# Mutating a minibinder against L-2,4-diaminobutyric acid acetyltransferase

The target is L-2,4-diaminobutyric acid acetyltransferase from Actinomycetota.

Target sequence: MLRASKSDQFGPRALRTASNPAPRLRAPVAGDAAPMWRLAVDTGALDVNSPYAYVLVCTHFASTSLVAVDPEDPEDLAGFAAAYRTPDDLDVLFVWQIAISAERRGAGLGGRLLRALLAQPGNRGVRWVEATVTPSNRASERLFHSFAQSLGVACEPTGSYPAELFPGGNHEPEVLYRVGPLPIDPTT

Starting binder: RRRRIRILIKDDDDNYDYLDLYVDEDPSFFDYFDYLFGDNFAFVDEDDEIIDEDDPFYYFPRR

Structure prediction before any mutation:
């Protein structure tokens, strides 16, 4: 398991707890659907799904997803990652949406949430993480590239959903990025 | 038979998160944590105190 003394690396936790309480990451439960929907609305940068879609994330896809709870704001989320293993290729975890609250942006929570997502037991054995990113969404593009770099793996565009698939004529194409391959042997 | 464990995670800029997981009694899963987090994680007990033991189930009885 761990080789090194952890107390030297983490210092006195009491000083941190008083002034900068850490977010708490966990699998979503059904009650998280409403704050998940509110956060998606509040970002202004996501395609907001019906509230029902977030109920499904928090029930059927809970074991492959995460929420970040702010201890100082229990009614709203600091962030979430809604993800599922694709039914036709269970080696792939598709990150459908990732959102970080305005109050928590700029401190790396998105990357930490993606790394923590891979620690979920429901995601054990995943070889690839995929997401679609519109070309104008540079923050998401940087996020997935940085995530891949932190794991020592590639992040490559492998396809797209062309703009013509989206009714209304105003949606950008979605570029499909693939991060991996991830090791499934924990000793490598 | 799942156990809840709690992990304190940090990044290289000393930003911290707690992560709650429900895991089976398969200790090989925790070797993957070294890949995911390097030296940047520690197990904590129910009071969020760092557990300085090698066994992540020290404070949560095995079945």
């Amino acid at each position: 398991m761990l080789r090194a003394s952890k107390s030297d690396q983490f210092g006195p936790r009491a000083l941190r707890t008083a002034s900068n309480p850490a977010p708490r990451l966990r699998a979503p439960v059904a009650g998280d659907a409403a704050p998940m929907w509110r956060l998606a609305v509040d970002t202004g940068a996501l395609d907001v799904n019906s509230p029902y879609a977030y109920v499904l994330v928090c029930t059927h896809f809970a074991s492959t997803s995460l929420v970040a709870v702010d201890p100082e704001d229990p009614e709203d989320l600091a962030g979430f990652a809604a993800a599922y293993r694709t039914p036709d290729d269970l080696d792939v975890l598709f990150v459908w949406q990732i959102a970080i609250s305005a109050e928590r942006r700029g401190a790396g929570l998105g990357g930490r949430l993606l790394r923590a997502l891979l620690a979920q037991p429901g995601n054990r054995g995943v070889r690839w993480v995929e997401a679609t990113v519109t070309p104008s969404n540079r923050a998401s593009e940087r996020l997935f590239h940085s995530f891949a770099q932190s794991l020592g793996v590639a992040c490559e565009p492998t396809g797209s959903y062309p703009a013509e698939l989206f009714p209304g004529g105003n949606h950008e194409p979605e570029v499909l990025y693939r991060v991996g391959p991830l090791p499934i042997d924990p000793t490598t | 038979r799942r156990r809840r464990i709690r992990i304190l995670i940090k990044d290289d800029d000393d930003n911290y998160d707690y992560l709650d997981l429900y895991v089976d009694e398969d200790p090989s899963f925790f070797d993957y944590f070294d890949y995911l987090f390097g030296d940047n994680f520690a197990f904590v007990d129910e009071d969020d105190e760092i557990i300085d033991e090698d066994d992540p189930f020290y404070y949560f009885p095995r079945r």

All structures and effects described here are computed predictions, not experimental measurements.

## Step 1: F41V and D48G

F41, in the binder's third strand, makes a backbone hydrogen bond with target K6, and loop residue D48 binds target R24 and R13. With both mutated, the binder is far less likely to bind, by the model, so the starting sequence remains the working design. The variant cannot be placed reliably on the target, so contacts offer no explanation.

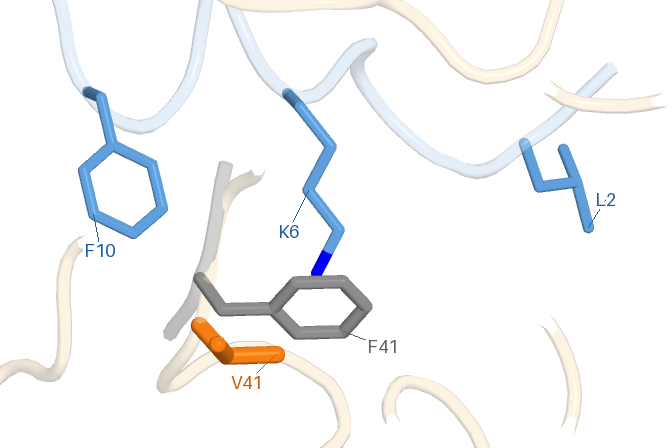
F41V near target L2, K6 and F10, with the old side chain gray, the new one orange and target residues blue. Throughout, dashed lines are the polar contacts of just the one model drawn; the text follows the consensus of the predictions, so the two can differ.

## Step 2: Y16Q, L36W and F37H

Y16, in the second strand, rests against target F10 and R16. On the binder's helix, L36 touches target L118 and A119, and F37 touches R115 and A119. A much weaker binder is expected, and the mutations are dropped. Q16 hydrogen-bonds to the F10 backbone, H37 keeps its neighbors, and W36 reaches target L151, L182 and P183 instead. Binder Y35 loses L151, suggesting that the bulky tryptophan crowds it out.

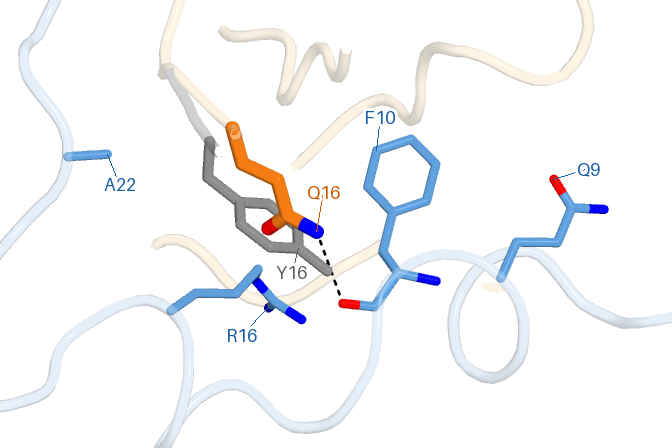
Y16Q beside target Q9, F10, R16 and A22.

## Step 3: D26F, F29W and F37V

Loop residue D26 forms a salt bridge with target R124, while helix residues F29 and F37 share target A119. By the model, binding becomes far less likely, and the working design stands. No dependable complex emerges. Both this variant and the previous one replace F37, hinting that its hydrophobic ring matters.

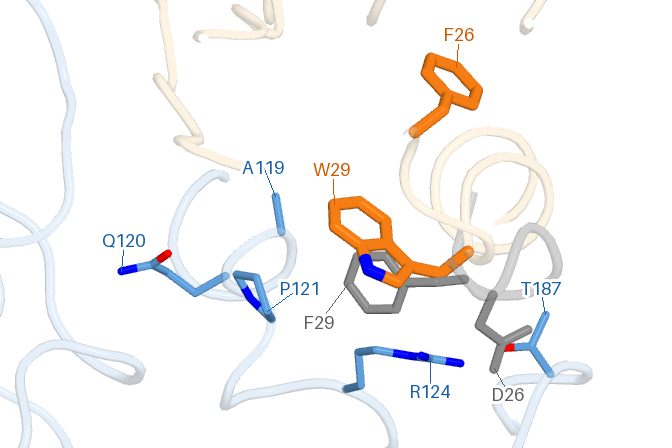
F29W and D26F near target A119, P121 and R124.

## Step 4: D20E and D48G

D20 pairs through its backbone with L25 on a target strand, and D48 holds target R24. The variant is expected to bind about as well and is not kept. G48 loses contact, but the longer E20 makes its own salt bridge to R24, possibly compensating. D48G is tolerable here, which casts suspicion on F41V in step 1.

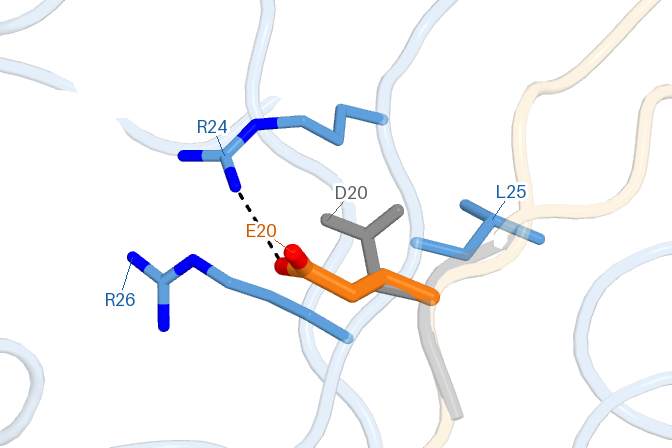
D20E alongside target R24, L25 and R26.

## Step 5: R6E, N15S and A42L

R6, in the first strand, sits near the like-charged target R24. N15 hydrogen-bonds to the backbone of target A107, and A42 touches target K6 and F10. The result is expected to be a weaker binder and is discarded. E6 gains a salt bridge to R24, S15 keeps the hydrogen bond, and L42 also reaches target S7. Binder I50 loses F10, however, so leucine may be too large here.

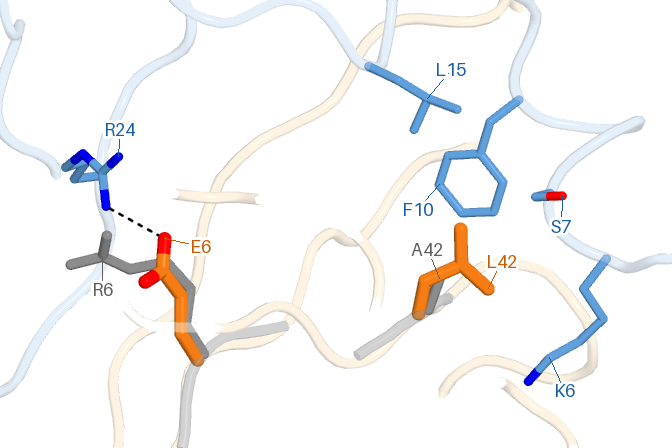
A42L and R6E with target K6, S7, F10 and R24.

## Step 6: D26N and F29L

D26 and F29 both meet target R124, and F29 also covers A119 and P121. The modelled likelihood of binding hardly moves, so the working design stays. Both new residues merely graze R124, suggesting that the original salt bridge and ring contribute little.

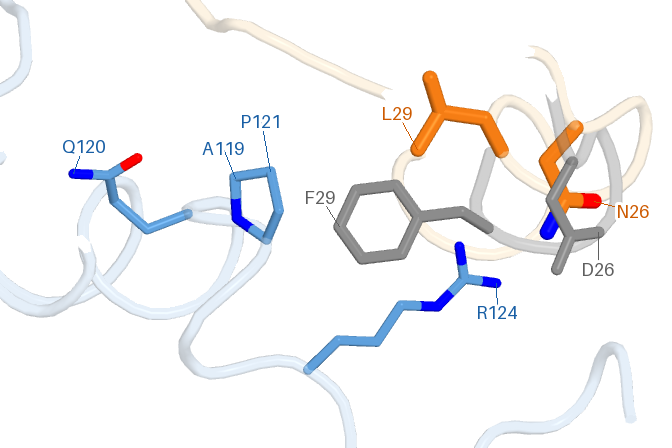
F29L and D26N near target A119, P121 and R124.

## Step 7: D17S, F41W and D52E

D17, in the second strand, touches target L25 and forms a salt bridge with R112. F41 has its backbone bond to target K6, and loop residue D52 only brushes target S5, K6 and S7. This combination is expected to be a stronger binder and becomes the working design.

S17 hydrogen-bonds to R112, which binder I9 now also touches, and W41 retains the backbone bond. E52 hydrogen-bonds to K6 and S7. Glutamate's extra reach plausibly helps, though the three effects cannot be separated.

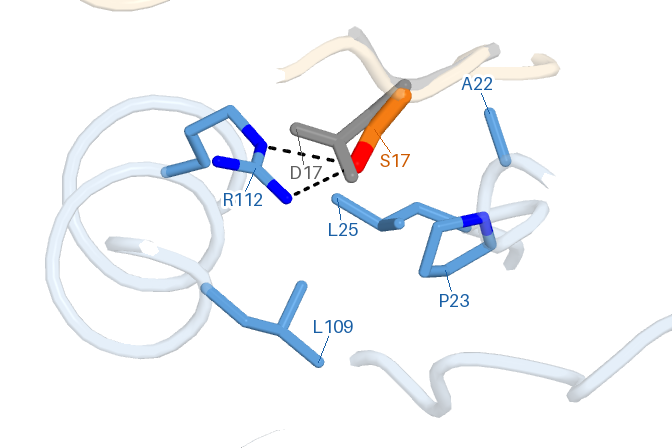
D17S among target P23, L25, L109 and R112.

## Step 8: L21T and A42V

L21, in the second strand, lies against target A119, and A42 against target K6 and F10. By the model, the variant is more likely to bind, and both mutations are carried forward. T21 gains a hydrogen bond to target Q120, while V42 keeps alanine's partners and may fill the space better without leucine's bulk. Either could explain the gain, which comes despite the loss of the D26 salt bridge.

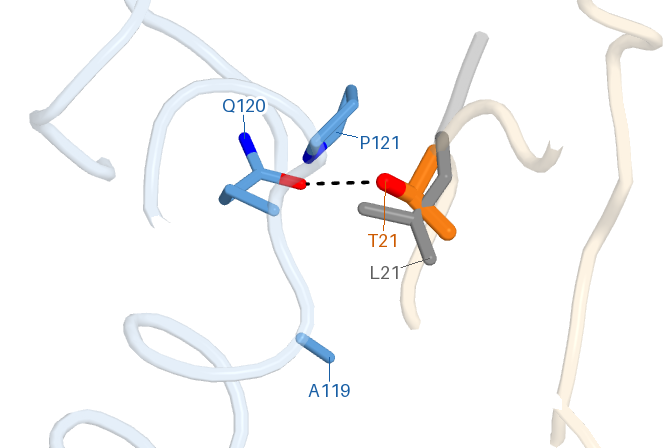
L21T next to target A119, Q120 and P121.

## Step 9: Y32E, N40V and E52L

Helix residue Y32 skims target L118 and P186, loop residue N40 skims target Q9 and F10, and E52 hydrogen-bonds to target S7. The variant is expected to be a far weaker binder and is set aside. E32 gains a salt bridge with target R124, but V40 and L52 find no lasting partners. The binder moves, pulling V42 off K6 and F10. The hydrophobic replacements may unsettle loops that need polar residues.

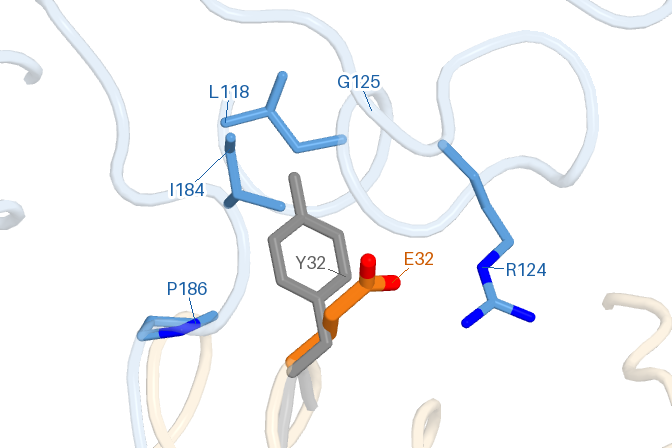
Y32E near target L118, R124 and P186.

## Step 10: I9F and K10R

In the first strand, I9 touches target R112, and K10 touches target Q9 and F10. Expected binding strength is essentially unchanged, and neither mutation is kept. R10 stays against F10. Binder F9 reaches target L25 as S17 loses it, so the ring seems only to trade one contact for another.

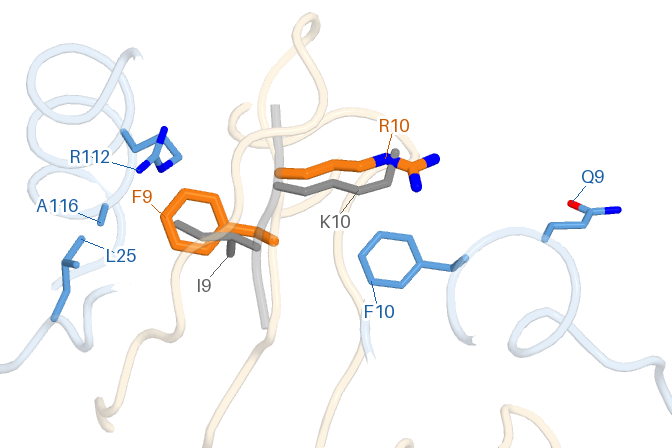
I9F and K10R with target Q9, F10, L25 and R112.

## Step 11: P27E and F30V

Neither of these helix residues has a lasting contact with the target. The variant is about as likely to bind, by the model, and the working design is retained. E27 and V30 also stay clear of the interface, which probably explains the tolerance.

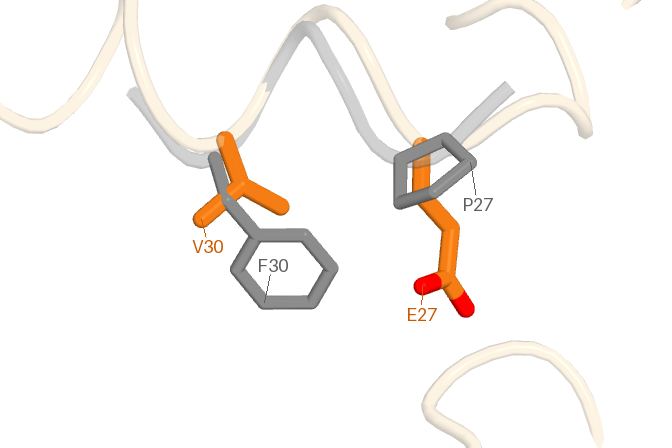
F30V and P27E, with no target residue close enough to be drawn.

## Step 12: K10Y, S17E and Y35I

K10 lies against target Q9 and F10, and S17 meets target L25 and R112. Helix residue Y35 touches target L151 and P183 and hydrogen-bonds to the L151 backbone. By the model, this variant is less likely to bind, so it is dropped.

The binder settles differently: Y10 moves to target G11 and P12, and I35 keeps only P183. E17 forms a salt bridge with R112, but binder I9 loses that arginine and L8 loses F10. The larger residues at 10 and 17 may displace the strands.

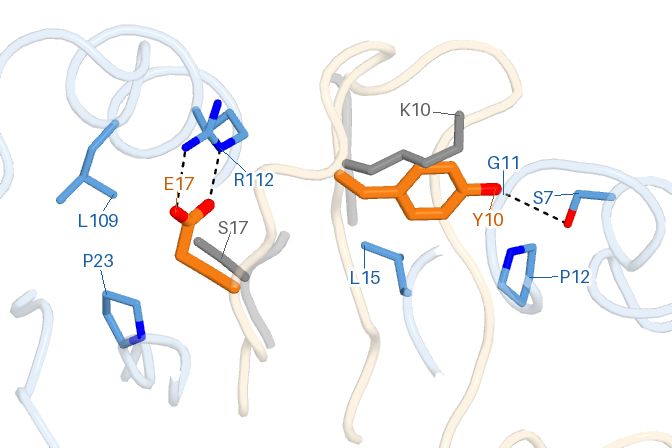
S17E and K10Y among target G11, P12, P23, L109 and R112.

## Step 13: R2H, S17Y and W41I

R2, in the first strand, touches target P121. S17 hydrogen-bonds to target R112, and W41 bonds through its backbone to target K6. A much weaker binder is expected, leaving the working design in place.

H2 loses contact, and I41 touches target L2 without the K6 bond. Y17 lies against target P23, L25 and R112, while binder I9 and Y16 lose their hold on R112. Together with earlier steps, this suggests limited room at 17 and a preference for aromatic over beta-branched residues at 41.

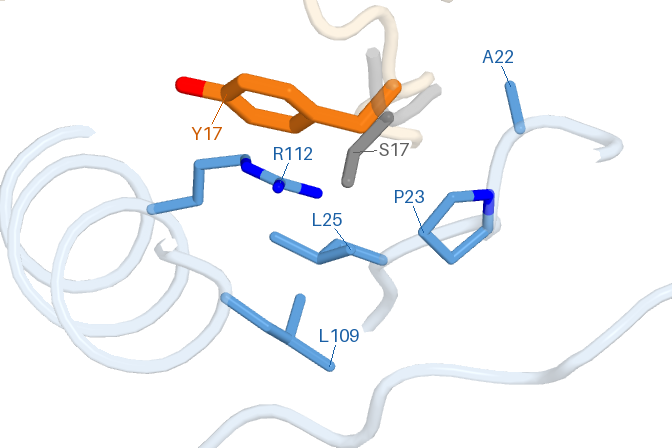
S17Y among target P23, L25, L109 and R112.

## Step 14: D20E and I50P

D20 pairs with the backbone of target L25, and loop residue I50 lightly contacts target S7 and F10. The modelled chance of binding stays about level, and the pair is not adopted. P50 rests on F10, and E20 preserves the strand pairing, as is reasonable for a bond between backbones.

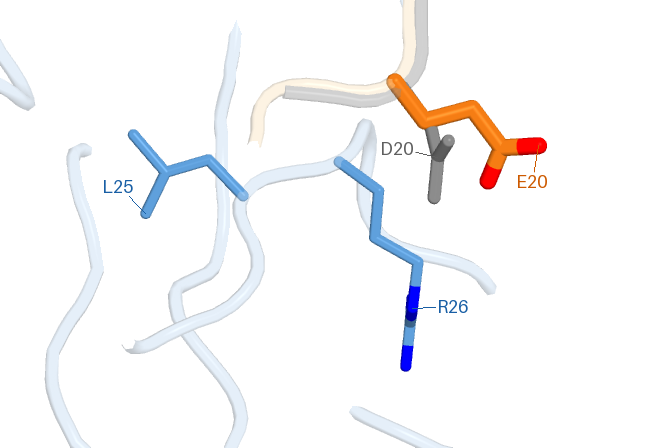
D20E beside target L25 and R26.

## Step 15: K10R and F30V

K10 sits against target Q9 and F10, while F30 is off the interface. The variant is expected to be neither a stronger nor a weaker binder and is not retained. R10 adds a hydrogen bond to the Q9 backbone, and V30 remains out of contact. Lysine and arginine, both long and positive, appear interchangeable here.

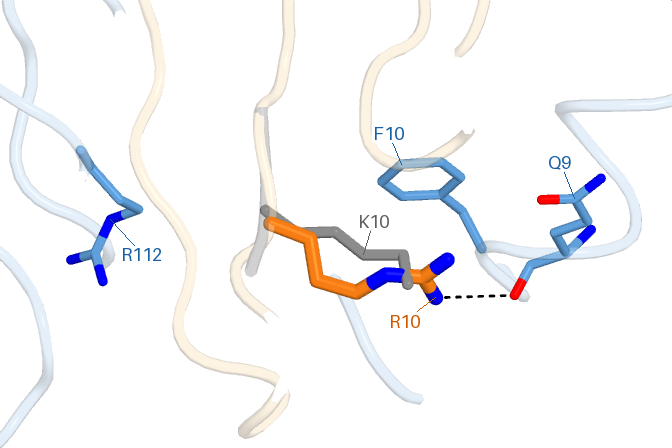
K10R near target Q9, F10 and R112.

## Step 16: Y16R, Y35F and D39Q

Y16 touches target F10 and A14 and makes a backbone bond with R112. Y35 holds target L151 and P183, and loop residue D39 brushes target K6, Q9 and F10. By the model, binding is about equally likely, so nothing is carried forward.

R16 preserves the F10 contact and backbone bond, and Q39 stays peripheral. F35 loses the hydrogen bond but keeps both neighbors and adds target L182, suggesting that the ring matters more than the hydroxyl.

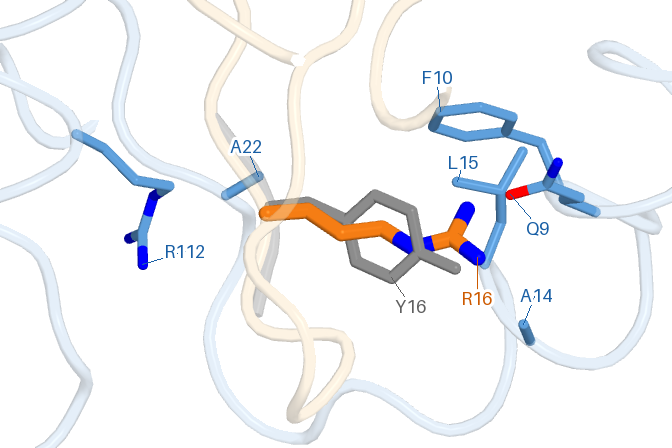
Y16R with target F10, A14 and R112.

## Step 17: I9F and Y32R

I9 contacts target R112, and Y32 grazes target L118 and P186. Little change in binding strength is expected, and the working design holds. Binder F9 again takes target L25 from S17. R32 touches target I184 and approaches the like-charged R124 with no evident net penalty, perhaps because this position is peripheral.

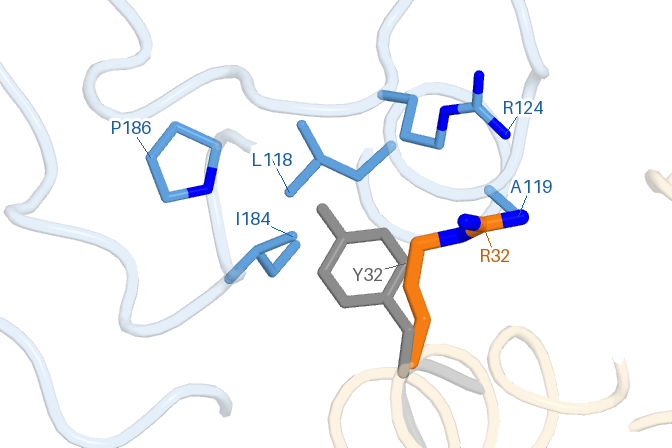
Y32R near target L118, R124, I184 and P186.

## What the predictions favor

The best design carries D17S, L21T, F41W, A42V and D52E. It has a confidently modelled interface and is expected to be a much stronger binder than the start.

Final binder: RRRRIRILIKDDDDNYSYLDTYVDEDPSFFDYFDYLFGDNWVFVDEDDEIIEEDDPFYYFPRR

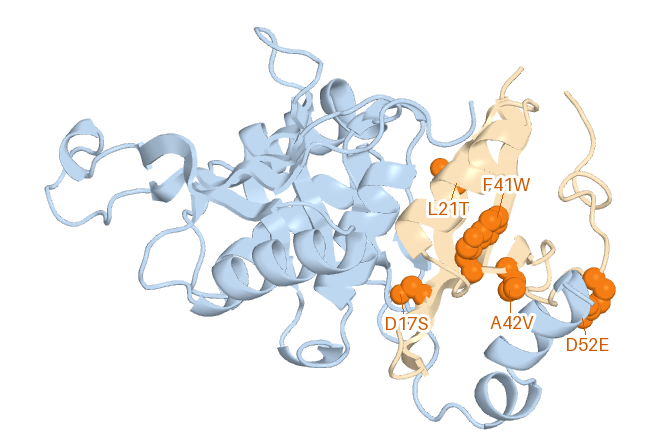
The final complex, with the target pale blue, the binder pale orange and side chains that differ from the start as orange spheres.

The predictions favor a binder strand whose Y18 and D20 pair with the backbone of target P23 and L25. Along it, they favor a small polar residue at 17 for target R112 and a hydrogen-bonding one at 21 for Q120. On the binder's helix, they favor an aromatic ring at 35 against target L151 and P183, with hydrophobic F33, L36 and F37 around A119. Near target K6, S7 and F10, they favor an aromatic residue at binder position 41, a compact hydrophobic one at 42 and glutamate at 52.

These preferences are inferred from combined mutations. On that evidence, avoid large residues at 17, extra bulk at 36, leucine at 42, beta-branched residues at 41, replacing F37, and hydrophobic residues at 40 and 52. Although the target presents many arginines, no variant that adds a salt bridge to one is predicted to bind more strongly.